Scientist: The target is Copper resistance protein C: MKIPSLVSGLALAAVGVTASAHAHLQKASPADGSVVTTSPSRIVLNFSEAARLTAASIQKGEQPRQNLKPLPASAAQQLSVPLPRLTPGSYSVSWRVVSADGHVMSGTLRFTLAPERAAEHPTQH

The starting minibinder is: QEAEAAREEIREIFDLFRRVLVNLLKDEGIDPERFRRPLEELRERVLRRARNIREVQAAFREFLRKNGLDELRDIREFAEELFESYENQ

Predicted structure:
């Protein structure tokens, strides 16, 4: 008997068919690939359909990944998770949700915290 | 009393657990019909007896163990992840 790897087999691109009621990430805050200047207090994920967030974690650079808690208690299209106070650096947020029809989806959100020191940092143009 | 609301929540949670398991079995190429009747029997027992989400989780864990499904890493890990999402610790 063989059960497919749920953790490694699911990504937004891997869900396949739209006719299924799969939840797709439509928007995130911080936006994927963005640079923010202040430590965001939370991650906000907006999905095409209501979904339940079953896991979320954050990693700074190559440091150990940390689970985020608490997760929302209920399924919703908009899911938010509090963040600890972050220090400057590059971050990767991994998330996993389950839709009402029982399909599991996962993804990664990346952003960089480049703080107020930006006034000393980047060359003014 | 809010017994009706609690029972409805238990029903919804069990049915989600069941749908997830069915989809995981399909992904593995295992015919979910092998478990249809055992899952219905479990559902009836849970709806009759469980008083809270933790008892639903325990019953589902036992079902996975009894049927050897918890030996599959993906099933075991996802079930625990889903269960923990209801703990709101």
């Amino acid at each position: 008997m063989k059960i497919p790897s749920l953790v490694s087999g699911l990504a937004l691109a891997a869900v396949g068919v739209t006719a299924s009621a799969h939840a797709h990430l439509q928007k995130a805050s911080p936006a994927d690939g963005s640079v923010v200047t202040t430590s965001p207090s939370r991650i906000v994920l907006n999905f095409s359909e209501a979904a339940r967030l079953t896991a979320a974690s954050i990693q700074k650079g190559e440091q150990p990944r940390q689970n985020l808690k608490p997760l929302p208690a209920s399924a919703a299209q908009q899911l938010s998770v509090p963040l600890p106070r972050l220090t400057p650096g590059s971050y990767s947020v991994s998330w996993r949700v389950v839709s009402a029809d029982g399909h599991v989806m996962s993804g990664t959100l990346r952003f960089t915290l480049a703080p107020e020191r930006a006034a000393e940092h980047p060359t003014q143009h | 009393q809010e017994a009706e609301a609690a029972r409805e929540e238990i029903r919804e949670i069990f049915d989600l657990f069941r749908r997830v398991l069915v989809n995981l079995l399909k992904d593995e190429g295992i015919d979910p019909e092998r478990f249809r009747r055992p899952l219905e029997e479990l559902r009836e027992r849970v709806l009759r007896r469980a008083r809270n989400i933790r008892e639903v989780q325990a019953a589902f864990r036992e079902f996975l163990r009894k049927n050897g499904l918890d030996e599959l890493r993906d099933i075991r890990e996802f079930a625990e992840e889903l269960f923990e999402s209801y703990e709101n610790q």

All structures and binding outcomes here are computed, not measured.

I'm thinking about R19→Q and E81→Q for the binder. R19, in helix 1, hydrogen-bonds to the target's A100 backbone and touches D101; E81, in helix 4, touches target A55 and salt-bridges R96. Worth it?

Colleague: Probably not; binding is predicted to fall sharply, and no reliable pose emerges. Neutral glutamine cannot keep the salt bridge, though either substitution could be responsible. The starting design remains the running best until a mutant beats it.

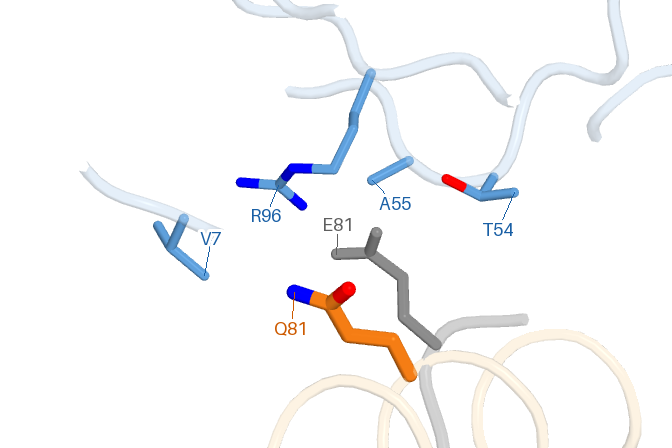
E81→Q is overlaid near target T54, A55 and R96, with the old side chain gray, the new orange and target residues blue. In every panel, a dashed line is a polar contact in that particular model; the text follows the consensus of the predictions, so the two can differ.

Scientist: Tell me if E28→D with E81→Y compromises binding. E28, in helix 1, has no lasting target contact; E81 pairs with target R96.

Colleague: Yes, predicted binding is severely compromised. The binder's placement becomes uncertain, plausibly because tyrosine lacks the charge that complements arginine.

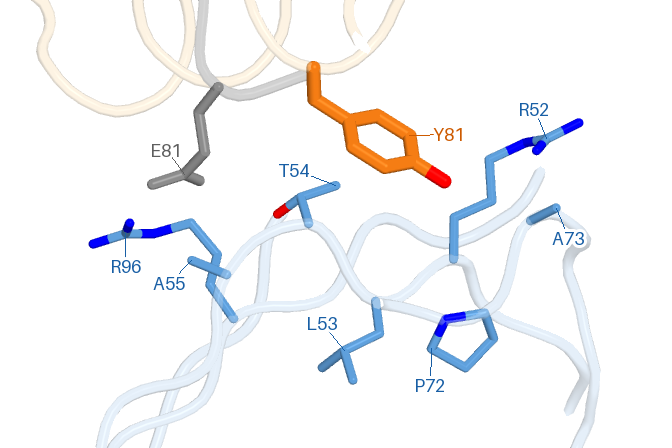
E81→Y appears with target R52, T54, A55 and R96.

Scientist: In helix 1, L16 rests on target V98, while N23 hydrogen-bonds to the target backbone at D101 and G102 and touches H103. If built, would the L16→T, N23→I mutant beat the running best?

Colleague: Probably not; it is predicted to fall far short, without a dependable pose. Threonine offers less nonpolar surface and isoleucine's side chain cannot hydrogen-bond; either could matter.

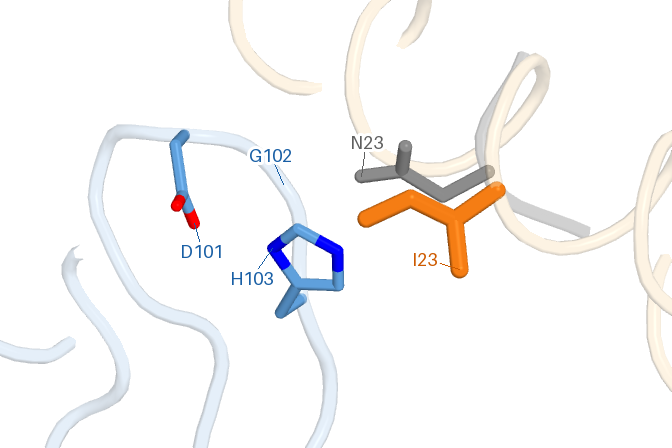
N23→I is overlaid beside target D101, G102 and H103.

Scientist: Would D74→E with Y86→F hurt the binder's grip? Loop residue D74 has no stable contact, and Y86, in helix 4, leans on target R52.

Colleague: Yes, it should weaken predicted binding. The binder shifts, gaining contacts with target N67, K69 and L71, but F86 only grazes target R52 and binder S85 loses its hydrogen bonds there. That exchange may be unfavorable.

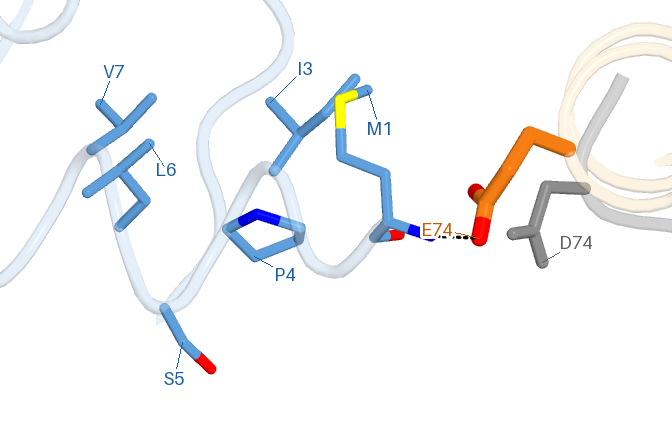
D74→E appears with target M1, I3 and P4 through V7.

Scientist: For R19→K with L69→I, which way does binding move? R19 contacts target A100 and D101; loop residue L69 has no steady partner on the target.

Colleague: Upward: predicted binding improves, and both substitutions enter the running best. K19 preserves arginine's charge and contacts. Binder L16 gains target A100 and V20 gains target V104, while S85 leaves target T54. Helix 1 may sit more snugly, though neither substitution can be credited alone.

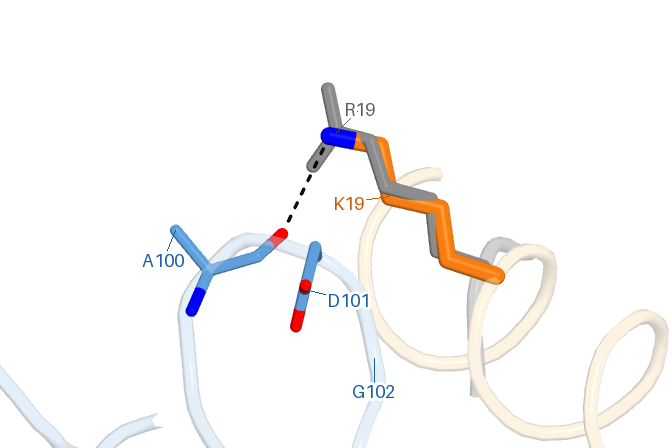
R19→K appears beside target A100, D101 and G102.

Scientist: Are K19→S and V20→T worth making? K19 contacts target A100 and D101, and neighboring V20 lies against target G102 and V104.

Colleague: Probably not; a large drop in binding is predicted. S19 merely brushes target D101 and G102, and T20 trades target V104 for V98. Shorter reach at 19 or added polarity at 20 could be the cost.

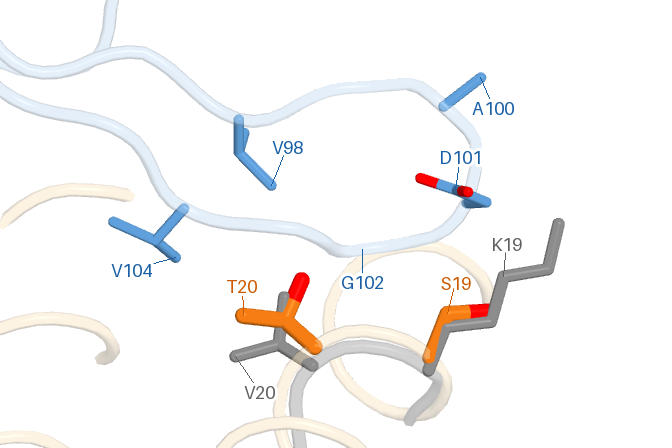
K19→S and V20→T appear with target V98, A100, D101, G102 and V104.

Scientist: Tell me whether V20→I with N23→D compromises binding. V20 touches target G102 and V104; N23 bonds to the target's D101 and G102 backbone.

Colleague: Yes, badly, by prediction, and no convincing pose is found. Aspartate cannot donate asparagine's hydrogen bonds and may repel target D101; isoleucine may also crowd the site.

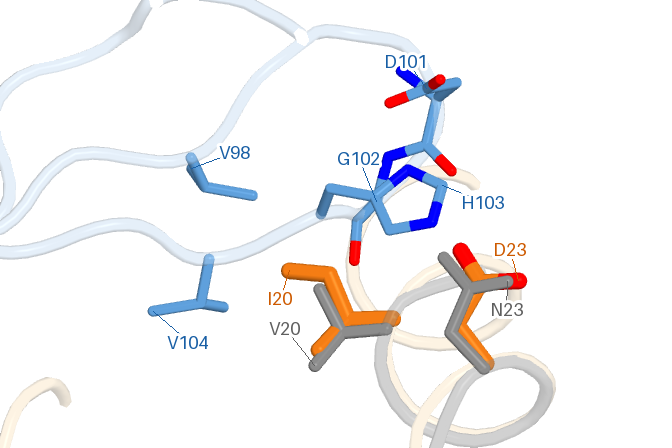
V20→I and N23→D are overlaid near target V98 and D101 through V104.

Scientist: Binder loop residues I69 and L72 make no steady target contact. Would an I69→L, L72→Y mutant outdo the running best?

Colleague: Probably not; its computed binding falls short. Neither new residue engages the target, but L16 loses target A100 and F78 loses target T54, which S85 regains. The loop may influence how the helices sit.

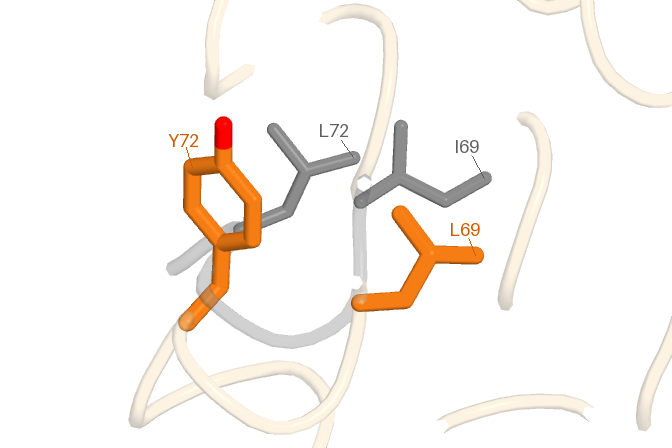
I69→L and L72→Y appear with no target residue close enough to draw.

Scientist: Would F78→V with S85→W loosen the binder's grip? In helix 4, F78 covers target T54, R96, V98 and V104, and S85 hydrogen-bonds to target R52.

Colleague: No, it is predicted to improve it, and both are carried forward. V78 retains target R96 and V104. W85 spreads across target R52, T54, A73 and S74 and hydrogen-bonds to the P72 backbone. Binder D74 gains a salt bridge to target R96 and L16 reaches target R52, though K19 loses its hydrogen bond. Tryptophan's broad ring and NH plausibly suit this patch, but valine may contribute too.

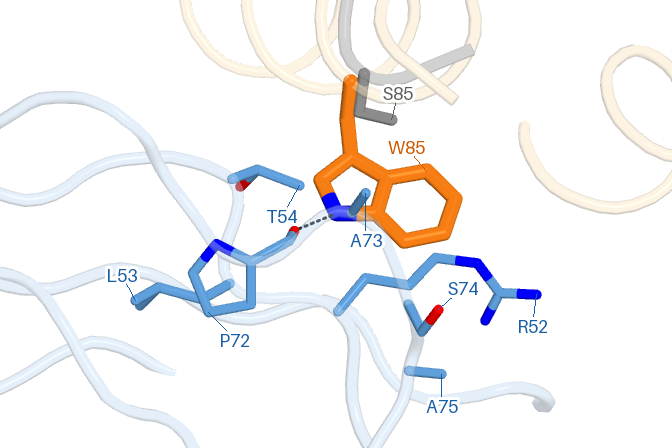
S85→W appears with target R52, T54 and P72 through A75.

Scientist: Give me the direction of any change for Y86→F with N88→Q. Y86 now hydrogen-bonds to target R52; N88, near the end of helix 4, has no regular contact.

Colleague: Essentially no change is predicted, so neither is kept. F86 rests against target R52 and binder L24 gains target V104, while the binder's E12 and D74 salt bridges disappear. The tyrosine hydroxyl seems dispensable here.

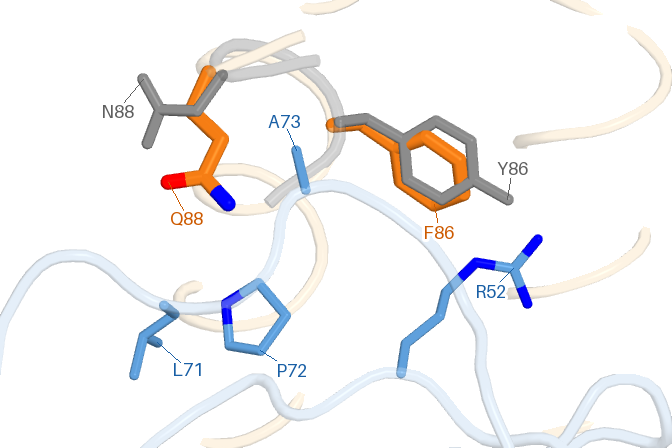
Y86→F and N88→Q appear near target R52, L71, P72 and A73.

Scientist: I'm considering V78→T with W85→Y. V78 touches target R96 and V104; W85 spans target R52, T54 and P72 through S74. Worth it?

Colleague: Probably not; binding is expected to fall. T78 keeps both partners, while Y85 touches target R52 through T54 and bonds to the A73 backbone. The binder's E12 and D74 salt bridges go. A smaller ring or a more polar position 78 may fit less well.

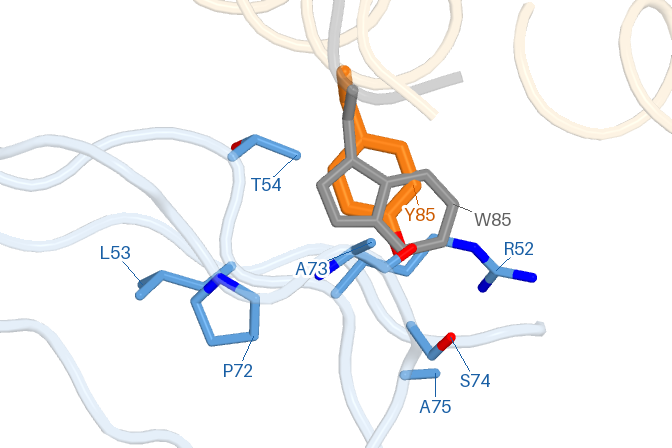
W85→Y appears with target R52 through T54 and P72 through A75.

Scientist: Does N23→M with D74→N compromise binding? N23 holds the target's D101 and G102 backbone, and D74 pairs with target R96.

Colleague: Yes, modelled binding suffers greatly, leaving no trustworthy pose. Removing the amide at 23, the charge at 74, or both is the likely cause.

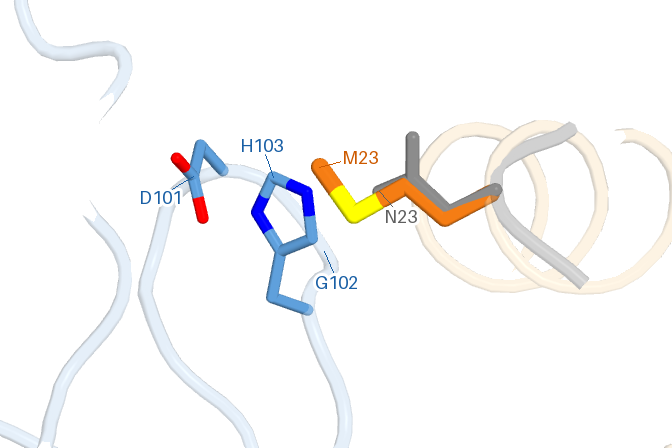
N23→M is overlaid beside target D101, G102 and H103.

Scientist: V78 touches target R96 and V104; E81 contacts target T54 and A55 and salt-bridges R96. Assuming V78→A with E81→W were built, would it beat the running best?

Colleague: Probably not; it is predicted to trail far behind. The pose moves, A78 loses contact, and W81 lies across target T54, R96, V98 and V104. Both salt bridges to that arginine vanish, and the new packing apparently cannot compensate.

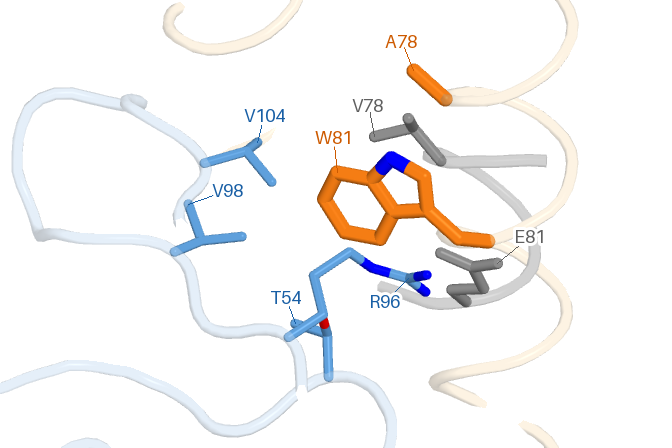
V78→A and E81→W appear with target T54, R96, V98 and V104.

Scientist: Would L16→N with E84→R hurt the grip? L16 sits against target R52, V98 and A100; E84, in helix 4, salt-bridges target K69.

Colleague: Yes, predicted binding weakens greatly. The binder repositions, N16 only skims target D101 and G102, and R84 finds no stable partner. Losing leucine's nonpolar packing is a plausible cause, and arginine may also repel target K69.

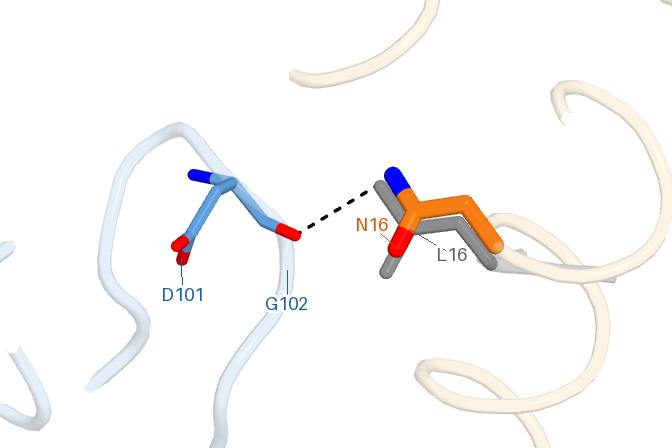
L16→N appears near target D101 and G102.

Scientist: Which direction does binding take with L16→W and V20→I? L16 meets target R52, V98 and A100, and V20 meets target G102 and V104.

Colleague: Steeply downward, by prediction. W16 keeps target R52 and V98 and bonds to the S99 and A100 backbone, while I20 swaps target V104 for V98. Binder E12 loses its salt bridge to target R52. Extra bulk may disturb the fit despite the new bonds.

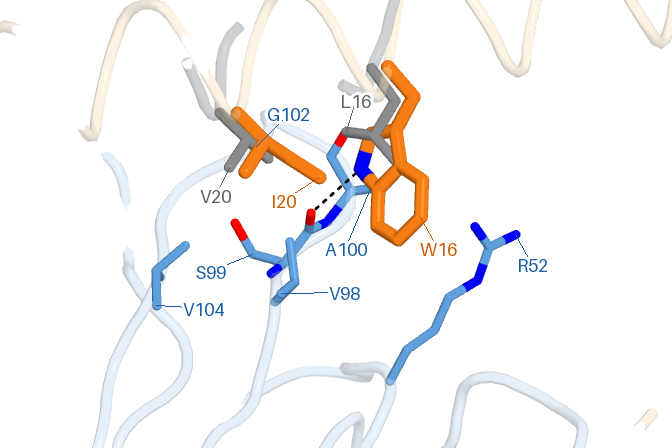
L16→W and V20→I appear with target R52, V98 through A100, G102 and V104.

Scientist: Is E84→L with N88→S worthwhile? E84 pairs with target K69, and N88 has no lasting contact.

Colleague: Not for binding; little change is expected, and the running best stays. Neither new residue steadily touches the target, so that salt bridge seems to add little, perhaps because water competes for it.

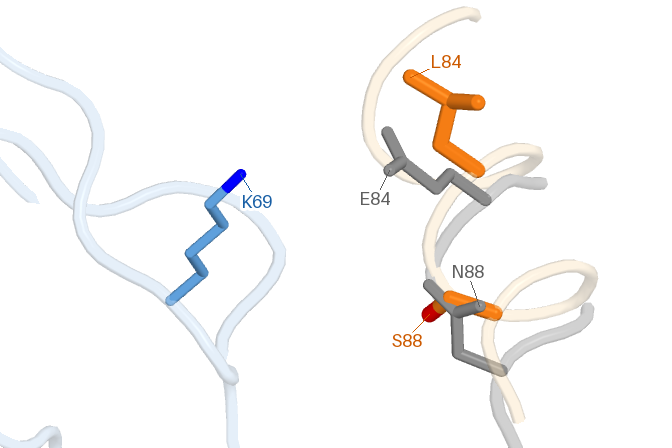
E84→L and N88→S appear with target K69.

Scientist: Tell me if E81→W with N88→D compromises binding. E81 contacts target T54, A55 and R96; N88 has no steady partner.

Colleague: Yes, heavily, in the prediction. In a shifted pose, W81 covers target T54, R96 and V98, and D88 hardly reaches target N67 and K69. The missing negative charge at 81 is again a likely cause.

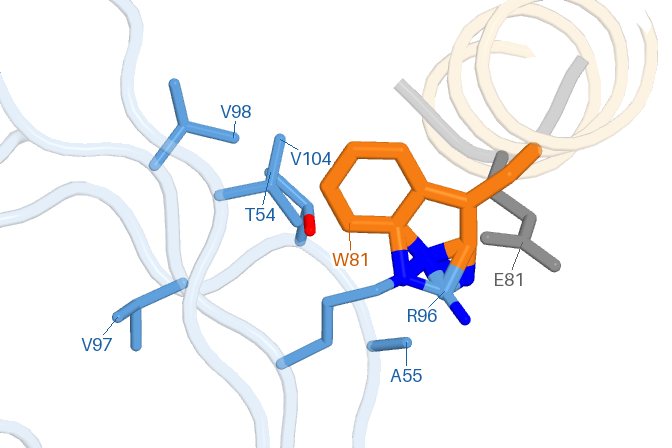
E81→W appears with target T54, A55, R96, V98 and V104.

Scientist: In helix 4, E77 grazes target R96 and E81 salt-bridges it. Would an E77→K, E81→R mutant surpass the running best?

Colleague: Probably not; computed binding is far poorer, with no settled pose. Two positive side chains would probably repel that arginine.

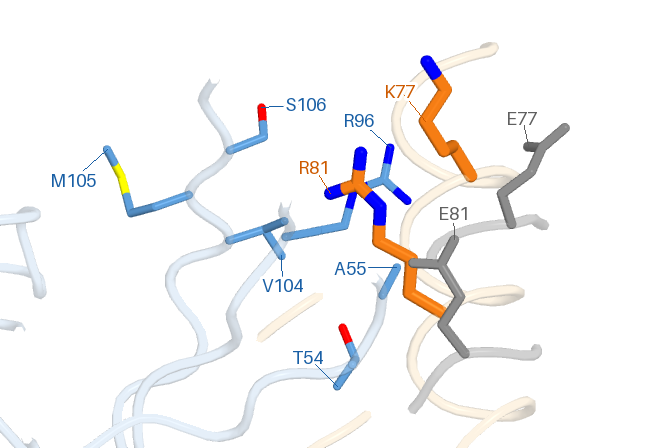
E77→K and E81→R are overlaid near target T54, A55, R96 and V104.

Scientist: Which design is best overall?

Colleague: The one carrying R19→K, L69→I, F78→V and S85→W, with a confidently modelled interface and far better predicted binding than the start: QEAEAAREEIREIFDLFRKVLVNLLKDEGIDPERFRRPLEELRERVLRRARNIREVQAAFREFLRKNGIDELRDIREVAEELFEWYENQ

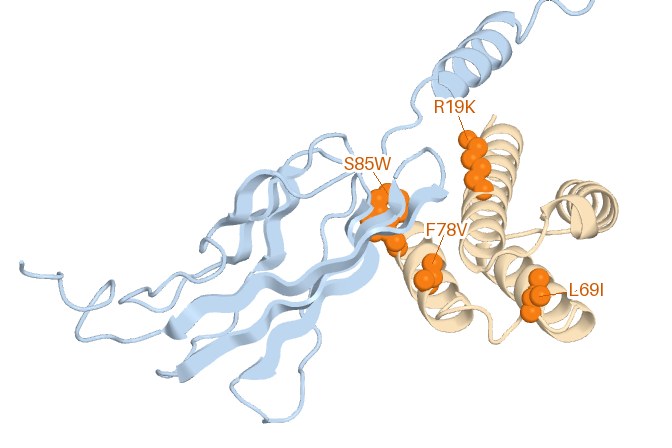
The final complex shows the target in pale blue, the binder in pale orange and the changed side chains as orange spheres.

Scientist: What does this target want from a binder?

Colleague: In helix 1, the predictions favor modest nonpolar side chains, L16 and V20, against target V98, A100, G102 and V104. They also favor a long positive residue at 19 beside target D101, and asparagine at 23 to bond with the target backbone.

Opposite target R96, they favor acidic D74 and E81 with nonpolar V78. Tryptophan at 85 covers target R52, T54 and the P72 loop, while binder E12 and Y86 also engage that R52. Binder positions 84, 86 and 88 tolerate some change.

Substitutions came in pairs, so individual roles are inferred. Still, the predictions argue against polar or bulkier residues at 16 and 20, against replacing N23, and most consistently against losing the negative charge at 81.